# Side-chain preferences of a nanobody modelled against a VOC family protein

The target was a VOC family protein from an Anaerolineae bacterium, possibly a single domain of it. The site comprised several β-strands and their neighbouring loops.

Target sequence: MALNMRIHRTNTILYCRNWSDTVAFYQHYFDFTVTYETDWFVEFRLSHDTYLSIANASHTTIESVEGQGITLSWQVADVHEARTQLQQEGLEVSKLQKKWGALLFYLHDPEGHRIELWQPLSA

Starting nanobody: QVQLVESGGGLVQTGDSLRLSCAASGRTDSINIMGWFRQAPGKERELVAAIIPYIGPEYYADFAKGRFTISRDNAKNMLYLRMSSLKPEDTAVYYCAALVKKKAKLSASDFDYWGQGTQVTVSS

Structure prediction before any mutation:
């Protein structure tokens, strides 16, 4: 092998102008475990090896792009249950759609990042 | 049981650049956050910049963002603050600080270890 590069852990860092609201959004609606917390940076665990972090762009050198060009595509066990629960909690969610062999819907976080929650179509 | 020693302060003119250094020794593997604070005469100690060695981006206070750069050399256990476009308002004693807690606010009361400070004076 010419190069043995394996990705063991991922962390997606979102640089947010609306930092407080965006942190609260992920804490409240997704109930992710907080693994690191400061006044300007919060890290959440999505799964065993995947993390999502929210950084306050006003205190970093990287500017927010207000969610442009990004979709956070996350597979869940039950898209119907997820959509119903989020809608009941007052969150604006799209209608269910069938695309790419999956059932999915969309929502946005307070910074404007699009989130896609999906599951495979099973027969 | 972390010791921090700052160096690189001095007298400079408005618009100059200066690099501060902080040598860390002792149980440096226990450090989770390192940062620079400053204290101007008659004012409280304020955070300038901080670095989280393994996880996130550097933090900058509003007055430092765009002018100051924090960095770390883990192999040498060194923390740096490169200050550019210095103003008389940046005149202060600058302190290196280390925080060993994993979950803490970035306030002076949460930092566990401190250097003796190095004076930076910016003349007009």
């Amino acid at each position: 092998m010419a190069l043995n590069m394996r990705i063991h852990r991922t962390n997606t860092i979102l640089y947010c102008r609306n930092w407080s609201d965006t942190v609260a959004f992920y804490q409240h609606y997704f109930d992710f475990t907080v693994t690191y917390e400061t006044d300007w940076f919060v890290e959440f665990r999505l799964s065993h090896d995947t993390y999502l972090s929210i950084a306050n762009a006003s205190h970093t050198t990287i500017e927010s792009v207000e969610g442009q060009g990004i979709t956070l595509s996350w597979q869940v066990a039950d898209v119907h249950e997820a959509r119903t629960q989020l809608q009941q909690e007052g969150l604006e969610v799209s209608k269910l759609q069938k695309k790419w062999g999956a059932l999915l819907f969309y929502l946005h976080d307070p910074e404007g990042h699009r989130i896609e929650l999906w599951q495979p179509l099973s027969a | 049981q972390v010791q921090l020693v700052e160096s690189g302060g001095g007298l400079v003119q408005t618009g100059d650049s200066l690099r501060l250094s902080c040598a860390a020794s002792g149980r440096t593997d226990s450090i989770n956050i390192m940062g620079w604070f400053r204290q101007a005469p008659g004012k409280e100690r304020e955070l300038v910049a901080a670095i989280i060695p393994y996880i996130g981006p550097e933090y900058y206070a509003d007055f430092a963002k765009g002018r100051f750069t924090i960095s770390r050399d883990n192999a040498k256990n060194m923390l740096y603050l490169r200050m550019s476009s210095l103003k008389p308002e940046d005149t202060a004693v600058y302190y290196c600080a280390a925080l060993v807690k994993k979950k803490a606010k970035l306030s002076a009361s949460d930092f566990d270890y401190w250097g003796q400070g190095t004076q930076v004076t910016v003349s007009s």

All structures and binding outcomes were in silico predictions, not measurements. Residues are numbered sequentially along each chain, without an antibody numbering scheme, and mutations always refer to the binder.

Initially, CDR2 lay against target Tyr36, Trp40 and Phe41, while CDR3 reached target Tyr36, Asp39 and Trp40. Framework Tyr60 and Lys65 hydrogen-bonded to the target's Ala57–Thr60 loop. Each candidate was built from, and compared with, the best design so far, termed the template.

## 1. Glu58Met and Tyr59Trp

This form was predicted to perform worse than the template. In CDR2, Tyr59 had rested against target Trp40 and His59, which Glu58 only grazed. The candidate could not be placed reliably, so any crowding by the larger indole remained conjecture.

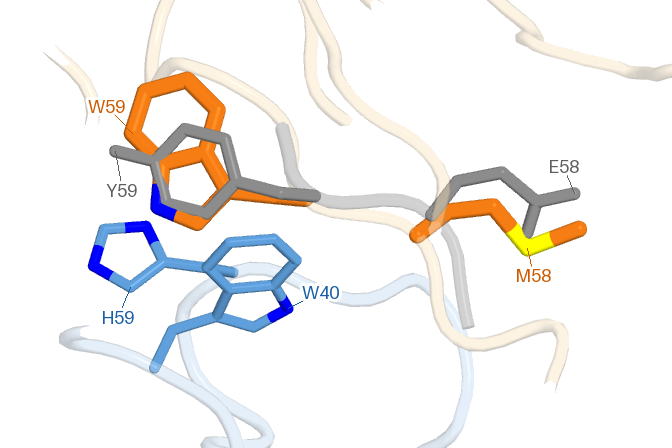
Tyr59Trp and Glu58Met near target Trp40 and His59, with old side chains gray, new ones orange and target residues blue. Only one of the repeated predictions is pictured each time, with dashes for its possible hydrogen bonds; only those that persist from model to model count as bonds in the text.

## 2. Ile52Thr, Tyr59Asn and Lys105Arg

The candidate was expected to bind more weakly, and its position was uncertain. Ile52 in CDR2 had contacted target Tyr36, Trp40 and Phe41, and Lys105 in CDR3 had met target Asp39. Arginine preserved the charge, but smaller, polar residues at 52 and 59 plausibly covered the aromatic surface poorly.

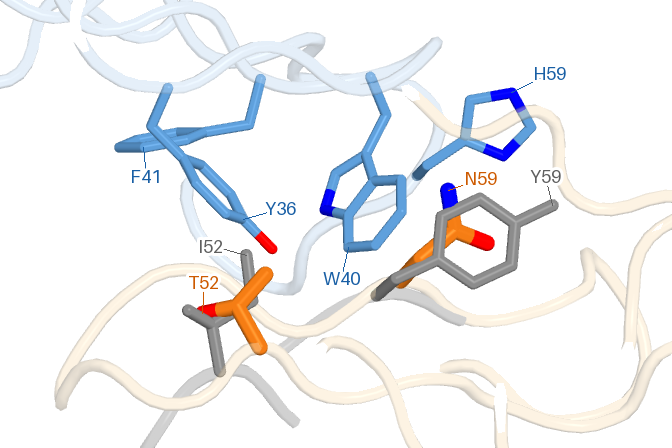
Ile52Thr and Tyr59Asn with target Tyr36, Trp40, Phe41 and His59.

## 3. Asn32Arg, Tyr59Glu and Leu106Ala

Following these mutations, predicted binding declined. Asn32 in CDR1 had only brushed target Tyr36, whereas Tyr59 and CDR3's Leu106 both leaned on target Trp40. No dependable complex emerged, but removing nonpolar cover from that indole was a possible cause.

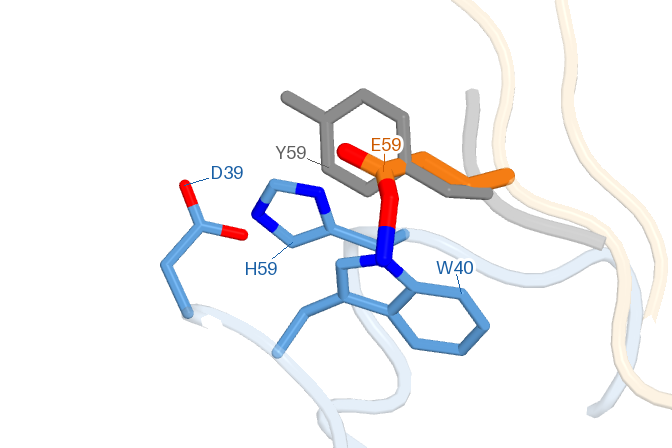
Tyr59Glu beside target Asp39, Trp40 and His59.

## 4. Pro57Val and Ala104Arg

The binding outlook was strongly positive, and this candidate became the template. Pro57 had touched target Tyr15, Phe41 and Thr60; valine instead met Ile13, Trp40 and Phe41, while the binder's Glu58 gained a backbone hydrogen bond to target Trp40. In CDR3, arginine reached target Tyr36 and Thr38, where alanine had made almost no contact. Both a less constrained CDR2 backbone and the longer side chain may have helped.

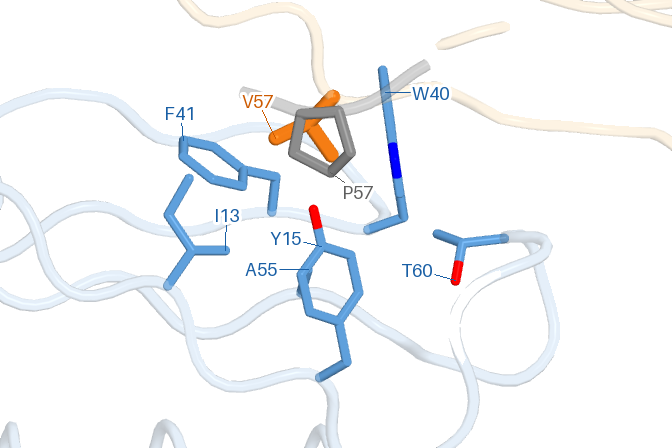
Pro57Val among target Ile13, Tyr15, Trp40, Phe41, Ala55 and Thr60.

## 5. Ile55Val and Val57Lys

This form performed far worse in the prediction and had no credible placement. Ile55 in CDR2 had lain against target Phe41, and Val57 against Ile13, Trp40 and Phe41. Burying a charge among those nonpolar groups was probably costly, although shortening residue 55 may have contributed.

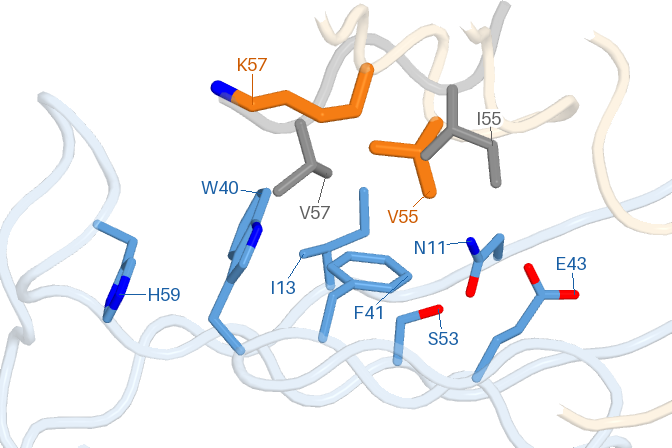
Val57Lys and Ile55Val near target Ile13, Trp40, Phe41 and Glu43.

## 6. Glu58Thr and Arg104Val

Binding was computed to be weaker than the template's. Thr58 lacked the backbone hydrogen bond to target Trp40, and Val104 merely skimmed target Glu37–Asp39 instead of packing on Tyr36 and Thr38. A new hydrogen bond from binder Tyr54 to target Glu43 apparently did not compensate.

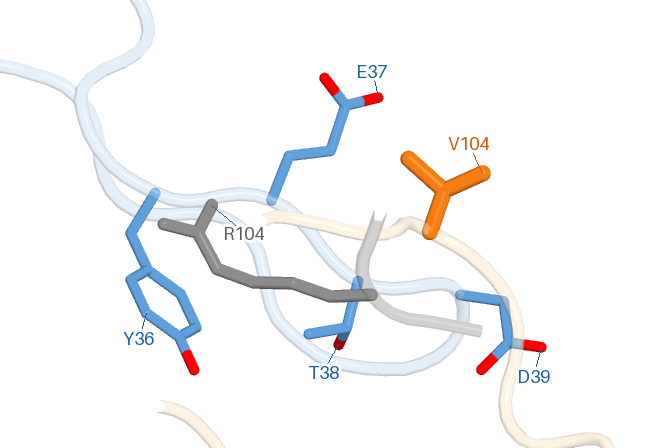
Arg104Val alongside target Tyr36, Glu37, Thr38 and Asp39.

## 7. Val57Ile and Tyr59Met

After these mutations, the target was expected to be bound far less well. Both positions had contacted target Trp40, and both stayed hydrophobic, yet no convincing arrangement was found. Shape may therefore have mattered as well as hydrophobicity.

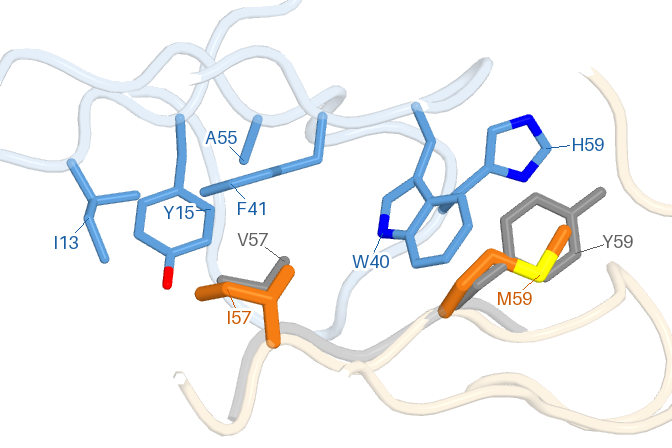
Val57Ile and Tyr59Met with target Ile13, Trp40, Phe41 and His59.

## 8. Val57Pro and Arg104Ser

The predicted outlook was strongly negative. Proline returned to target Tyr15, Phe41 and Thr60, and the bond between binder Glu58 and target Trp40 disappeared. Ser104 formed a main-chain hydrogen bond with target Glu37 but gave up arginine's packing. Because both positions changed again, their contributions remained unresolved.

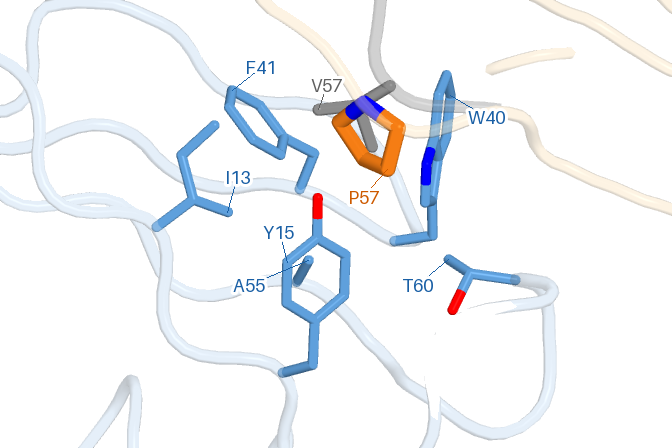
Val57Pro among target Ile13, Tyr15, Trp40, Phe41 and Thr60.

## 9. Ile55Phe and Val100Thr

This form was modelled as performing better and replaced the template. Isoleucine had packed only on target Phe41, whereas phenylalanine also reached Tyr36 and Glu43, consistent with a broad ring suiting aromatic neighbours. Residue 100 in CDR3 made no persistent contact in either form, so Phe55 was the likelier contributor, though it was not tested alone.

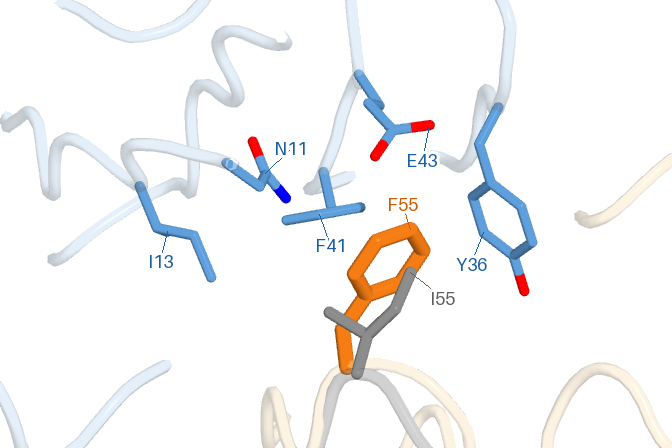
Ile55Phe near target Tyr36, Phe41 and Glu43.

## 10. Phe55Leu and Leu106Val

This binder was predicted to bind more weakly. Leu55 kept only target Phe41. Val106 exchanged packing on target Trp40 and a backbone hydrogen bond to Asp39 for a main-chain bond with Glu37. Binder Glu58, Tyr60 and Arg104 also lost contacts, suggesting that the smaller side chains loosened the wider interface.

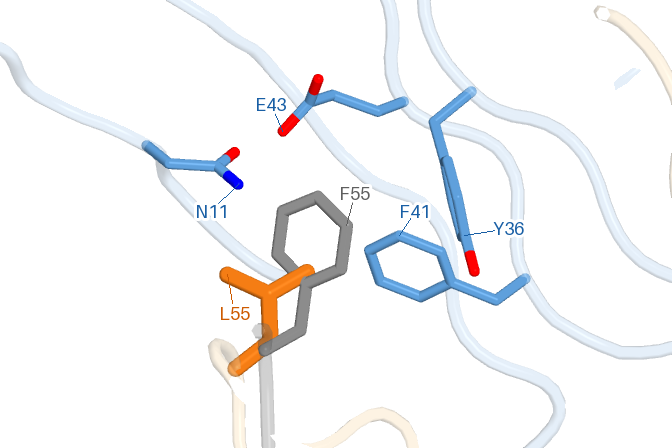
Phe55Leu with target Asn11, Tyr36, Phe41 and Glu43.

## 11. Tyr59His and Lys105Asn

With these mutations, modelled binding fell. The new histidine still touched target Trp40 and His59, and asparagine still touched target Asp39, though without a complementary charge. Binder Ile33 and Glu58 lost their contacts with target Trp40, and Tyr60 left target Thr61. Keeping the immediate partners was evidently insufficient.

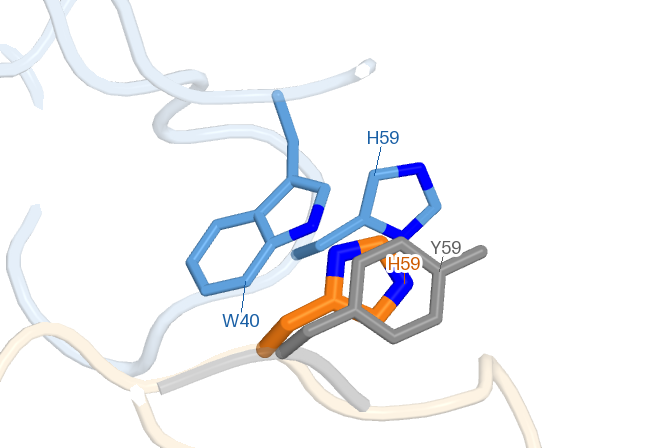
Tyr59His against target Trp40 and His59.

## 12. Ile52Val, Tyr59Leu and Leu106Arg

The expected effect on binding was strongly negative, and no trustworthy pose was obtained. All the replaced residues had packed on target Trp40. Shrinking 52 and 59 while charging 106 may have disrupted its nonpolar surroundings.

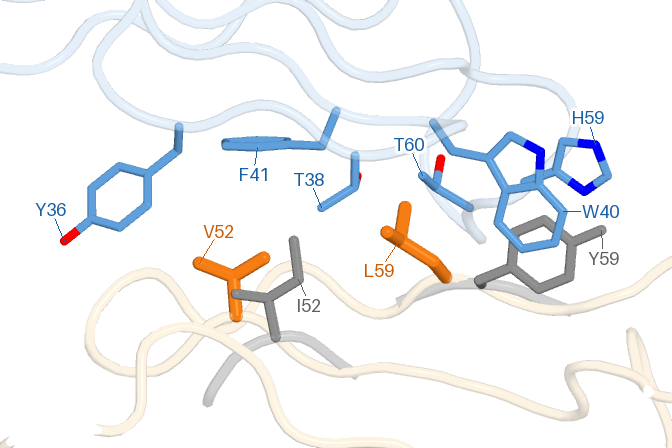
Tyr59Leu and Ile52Val with target Tyr36, Trp40, Phe41 and His59.

## 13. Tyr59Phe, Lys103Pro and Leu106Phe

This form was predicted to outperform the template and succeeded it. Phe59 retained target Trp40 and His59 and added Phe41 and Thr60, perhaps settling more closely without the hydroxyl. In CDR3, Pro103 packed on target Tyr36 and Thr38, where lysine had lacked a stable partner. Phe106 covered target Thr38 and Trp40, although leucine's backbone bond to Asp39 was lost.

Elsewhere, framework Leu47 met target Trp40 as binder Ile33 and Ile52 left it, and Asn32 lost its backbone bond to target Tyr36. Binder Tyr54 hydrogen-bonded to target Arg9, and Arg104 to the backbone of target Asp39. The gain could not be assigned to any single mutation.

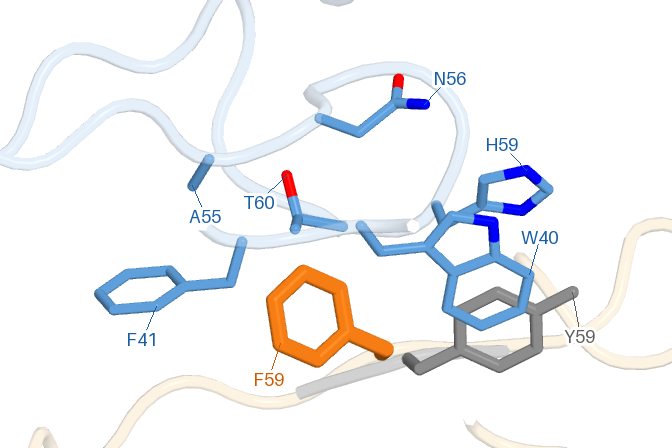
Tyr59Phe among target Trp40, Phe41, His59 and Thr60.

## 14. Asn32Tyr and Phe106Glu

Computed binding was far weaker. Tyr32 gained packing and a backbone hydrogen bond with target Tyr36, but Glu106 abandoned target Thr38 and Trp40 and scarcely reached Asp39. Binder Ala50 met target Trp40 in place of Leu47, and Phe59 lost target Phe41 and Thr60. A carboxylate probably suited neither the indole nor the nearby acidic residues.

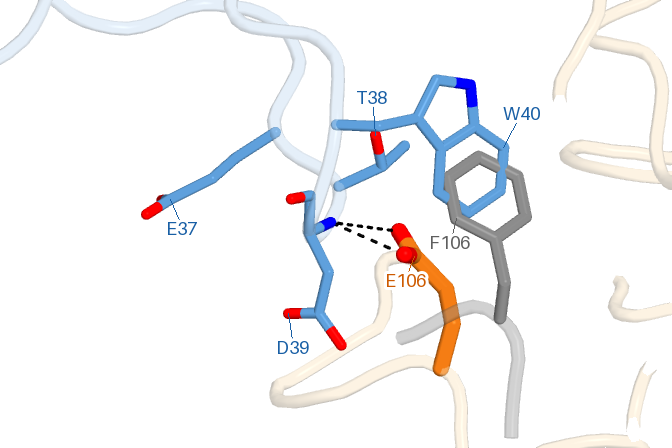
Phe106Glu beside target Glu37, Thr38, Asp39 and Trp40.

## 15. Ile52Met, Tyr54Phe and Phe59Tyr

Following these mutations, the target was predicted to be bound much more poorly. Phe54 lacked the hydroxyl available for bonding to target Arg9, while flexible methionine replaced the branched residue against target Tyr36 and Phe41. Tyr59 had been tolerated in earlier templates, and without a reliable pose the causes could not be separated.

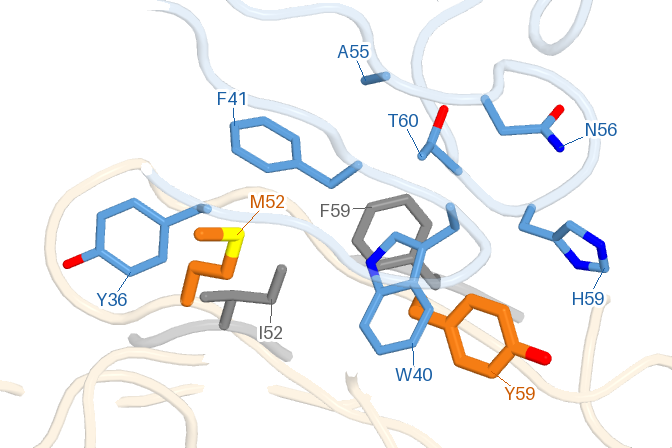
Phe59Tyr and Ile52Met with target Tyr36, Trp40, Phe41 and His59.

## 16. Phe55Pro and Phe106Leu

The computed outlook was strongly negative. Pro55 touched target Ile13 and Phe41 but surrendered Tyr36 and Glu43, and Leu106 kept target Trp40 without Thr38. Binder Asn32, Ile52 and Val57 regained earlier contacts, while Leu47, Tyr54 and Phe59 lost newer ones. The result again suggested a benefit from broad rings at 55 and 106.

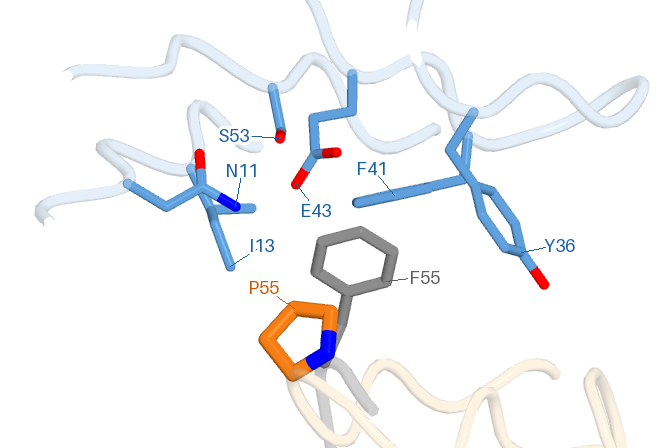
Phe55Pro near target Ile13, Tyr36, Phe41 and Glu43.

## 17. Ile33His and Val57Ile

This form was expected to perform far worse, and its orientation remained undetermined. Ile33 in CDR1 had only skirted target Tyr36 and Thr38, while Val57 sat against target Phe41. These contacts did not explain the decline.

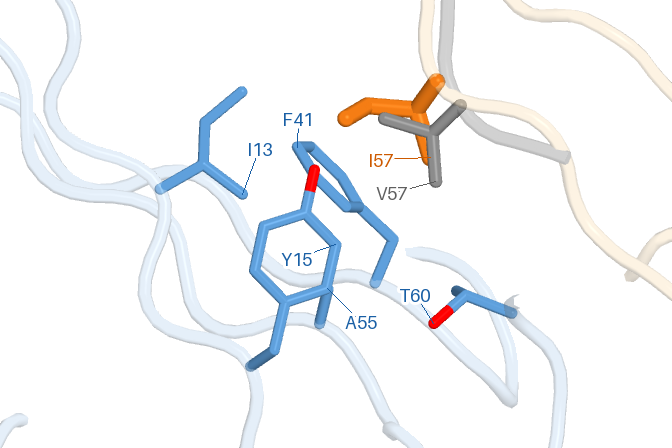
Val57Ile with target Ile13, Tyr15, Phe41, Ala55 and Thr60.

## 18. Val57Ile and Pro103Ala

The candidate was modelled as binding far more weakly. Ile57 extended beyond target Phe41 to Ile13, Tyr15 and Trp40, and binder Ile52 regained Trp40. However, Ala103 lost proline's packing on target Tyr36 and Thr38, Leu47 left target Trp40, and Phe59 left target Phe41 and Thr60. Every candidate carrying Ile57 fared far worse, suggesting that its extra bulk displaced neighbours, although it was never tested alone.

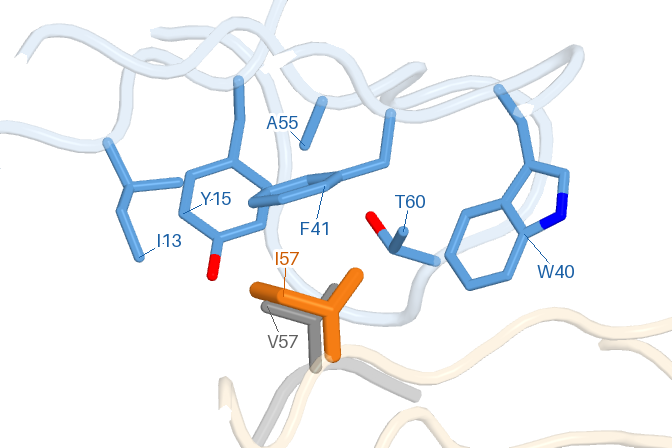
Val57Ile among target Ile13, Tyr15, Trp40, Phe41 and Thr60.

## What the predictions favored

Candidate 13 was the best design, carrying Ile55Phe, Pro57Val, Tyr59Phe, Val100Thr, Lys103Pro, Ala104Arg and Leu106Phe. Its predicted binding was far better than that of the starting nanobody, with moderate confidence in the interface.

Final sequence: QVQLVESGGGLVQTGDSLRLSCAASGRTDSINIMGWFRQAPGKERELVAAIIPYFGVEFYADFAKGRFTISRDNAKNMLYLRMSSLKPEDTAVYYCAALTKKPRKFSASDFDYWGQGTQVTVSS

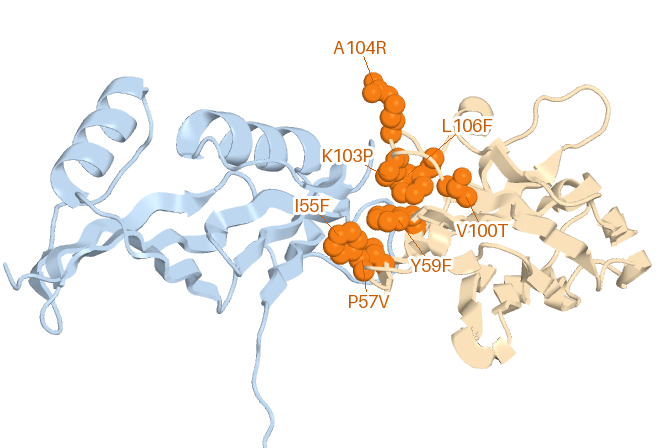
The final complex, with the target pale blue, the binder pale orange and side chains differing from the start as orange spheres.

The predictions favored nonpolar coverage of target Tyr36, Trp40 and Phe41: phenylalanine at binder positions 55, 59 and 106, isoleucine at 52, compact valine at 57 and proline at 103, supported by framework Leu47. Around this core, the favored design used Tyr54 to hydrogen-bond with target Arg9, placed Arg104 and Lys105 by target Asp39, and retained the bonds from Tyr60 and Lys65 to the target's Ala57–Thr60 loop.

Disfavored candidates carried charges at 57, 59 or 106, smaller residues at 52, 55 or 106, isoleucine or proline at 57, or anything tried at 59 other than phenylalanine or tyrosine. Since mutations were always combined, these preferences remained inferences, pointing to closely fitted hydrophobic side chains at the centre and polar ones at the rim.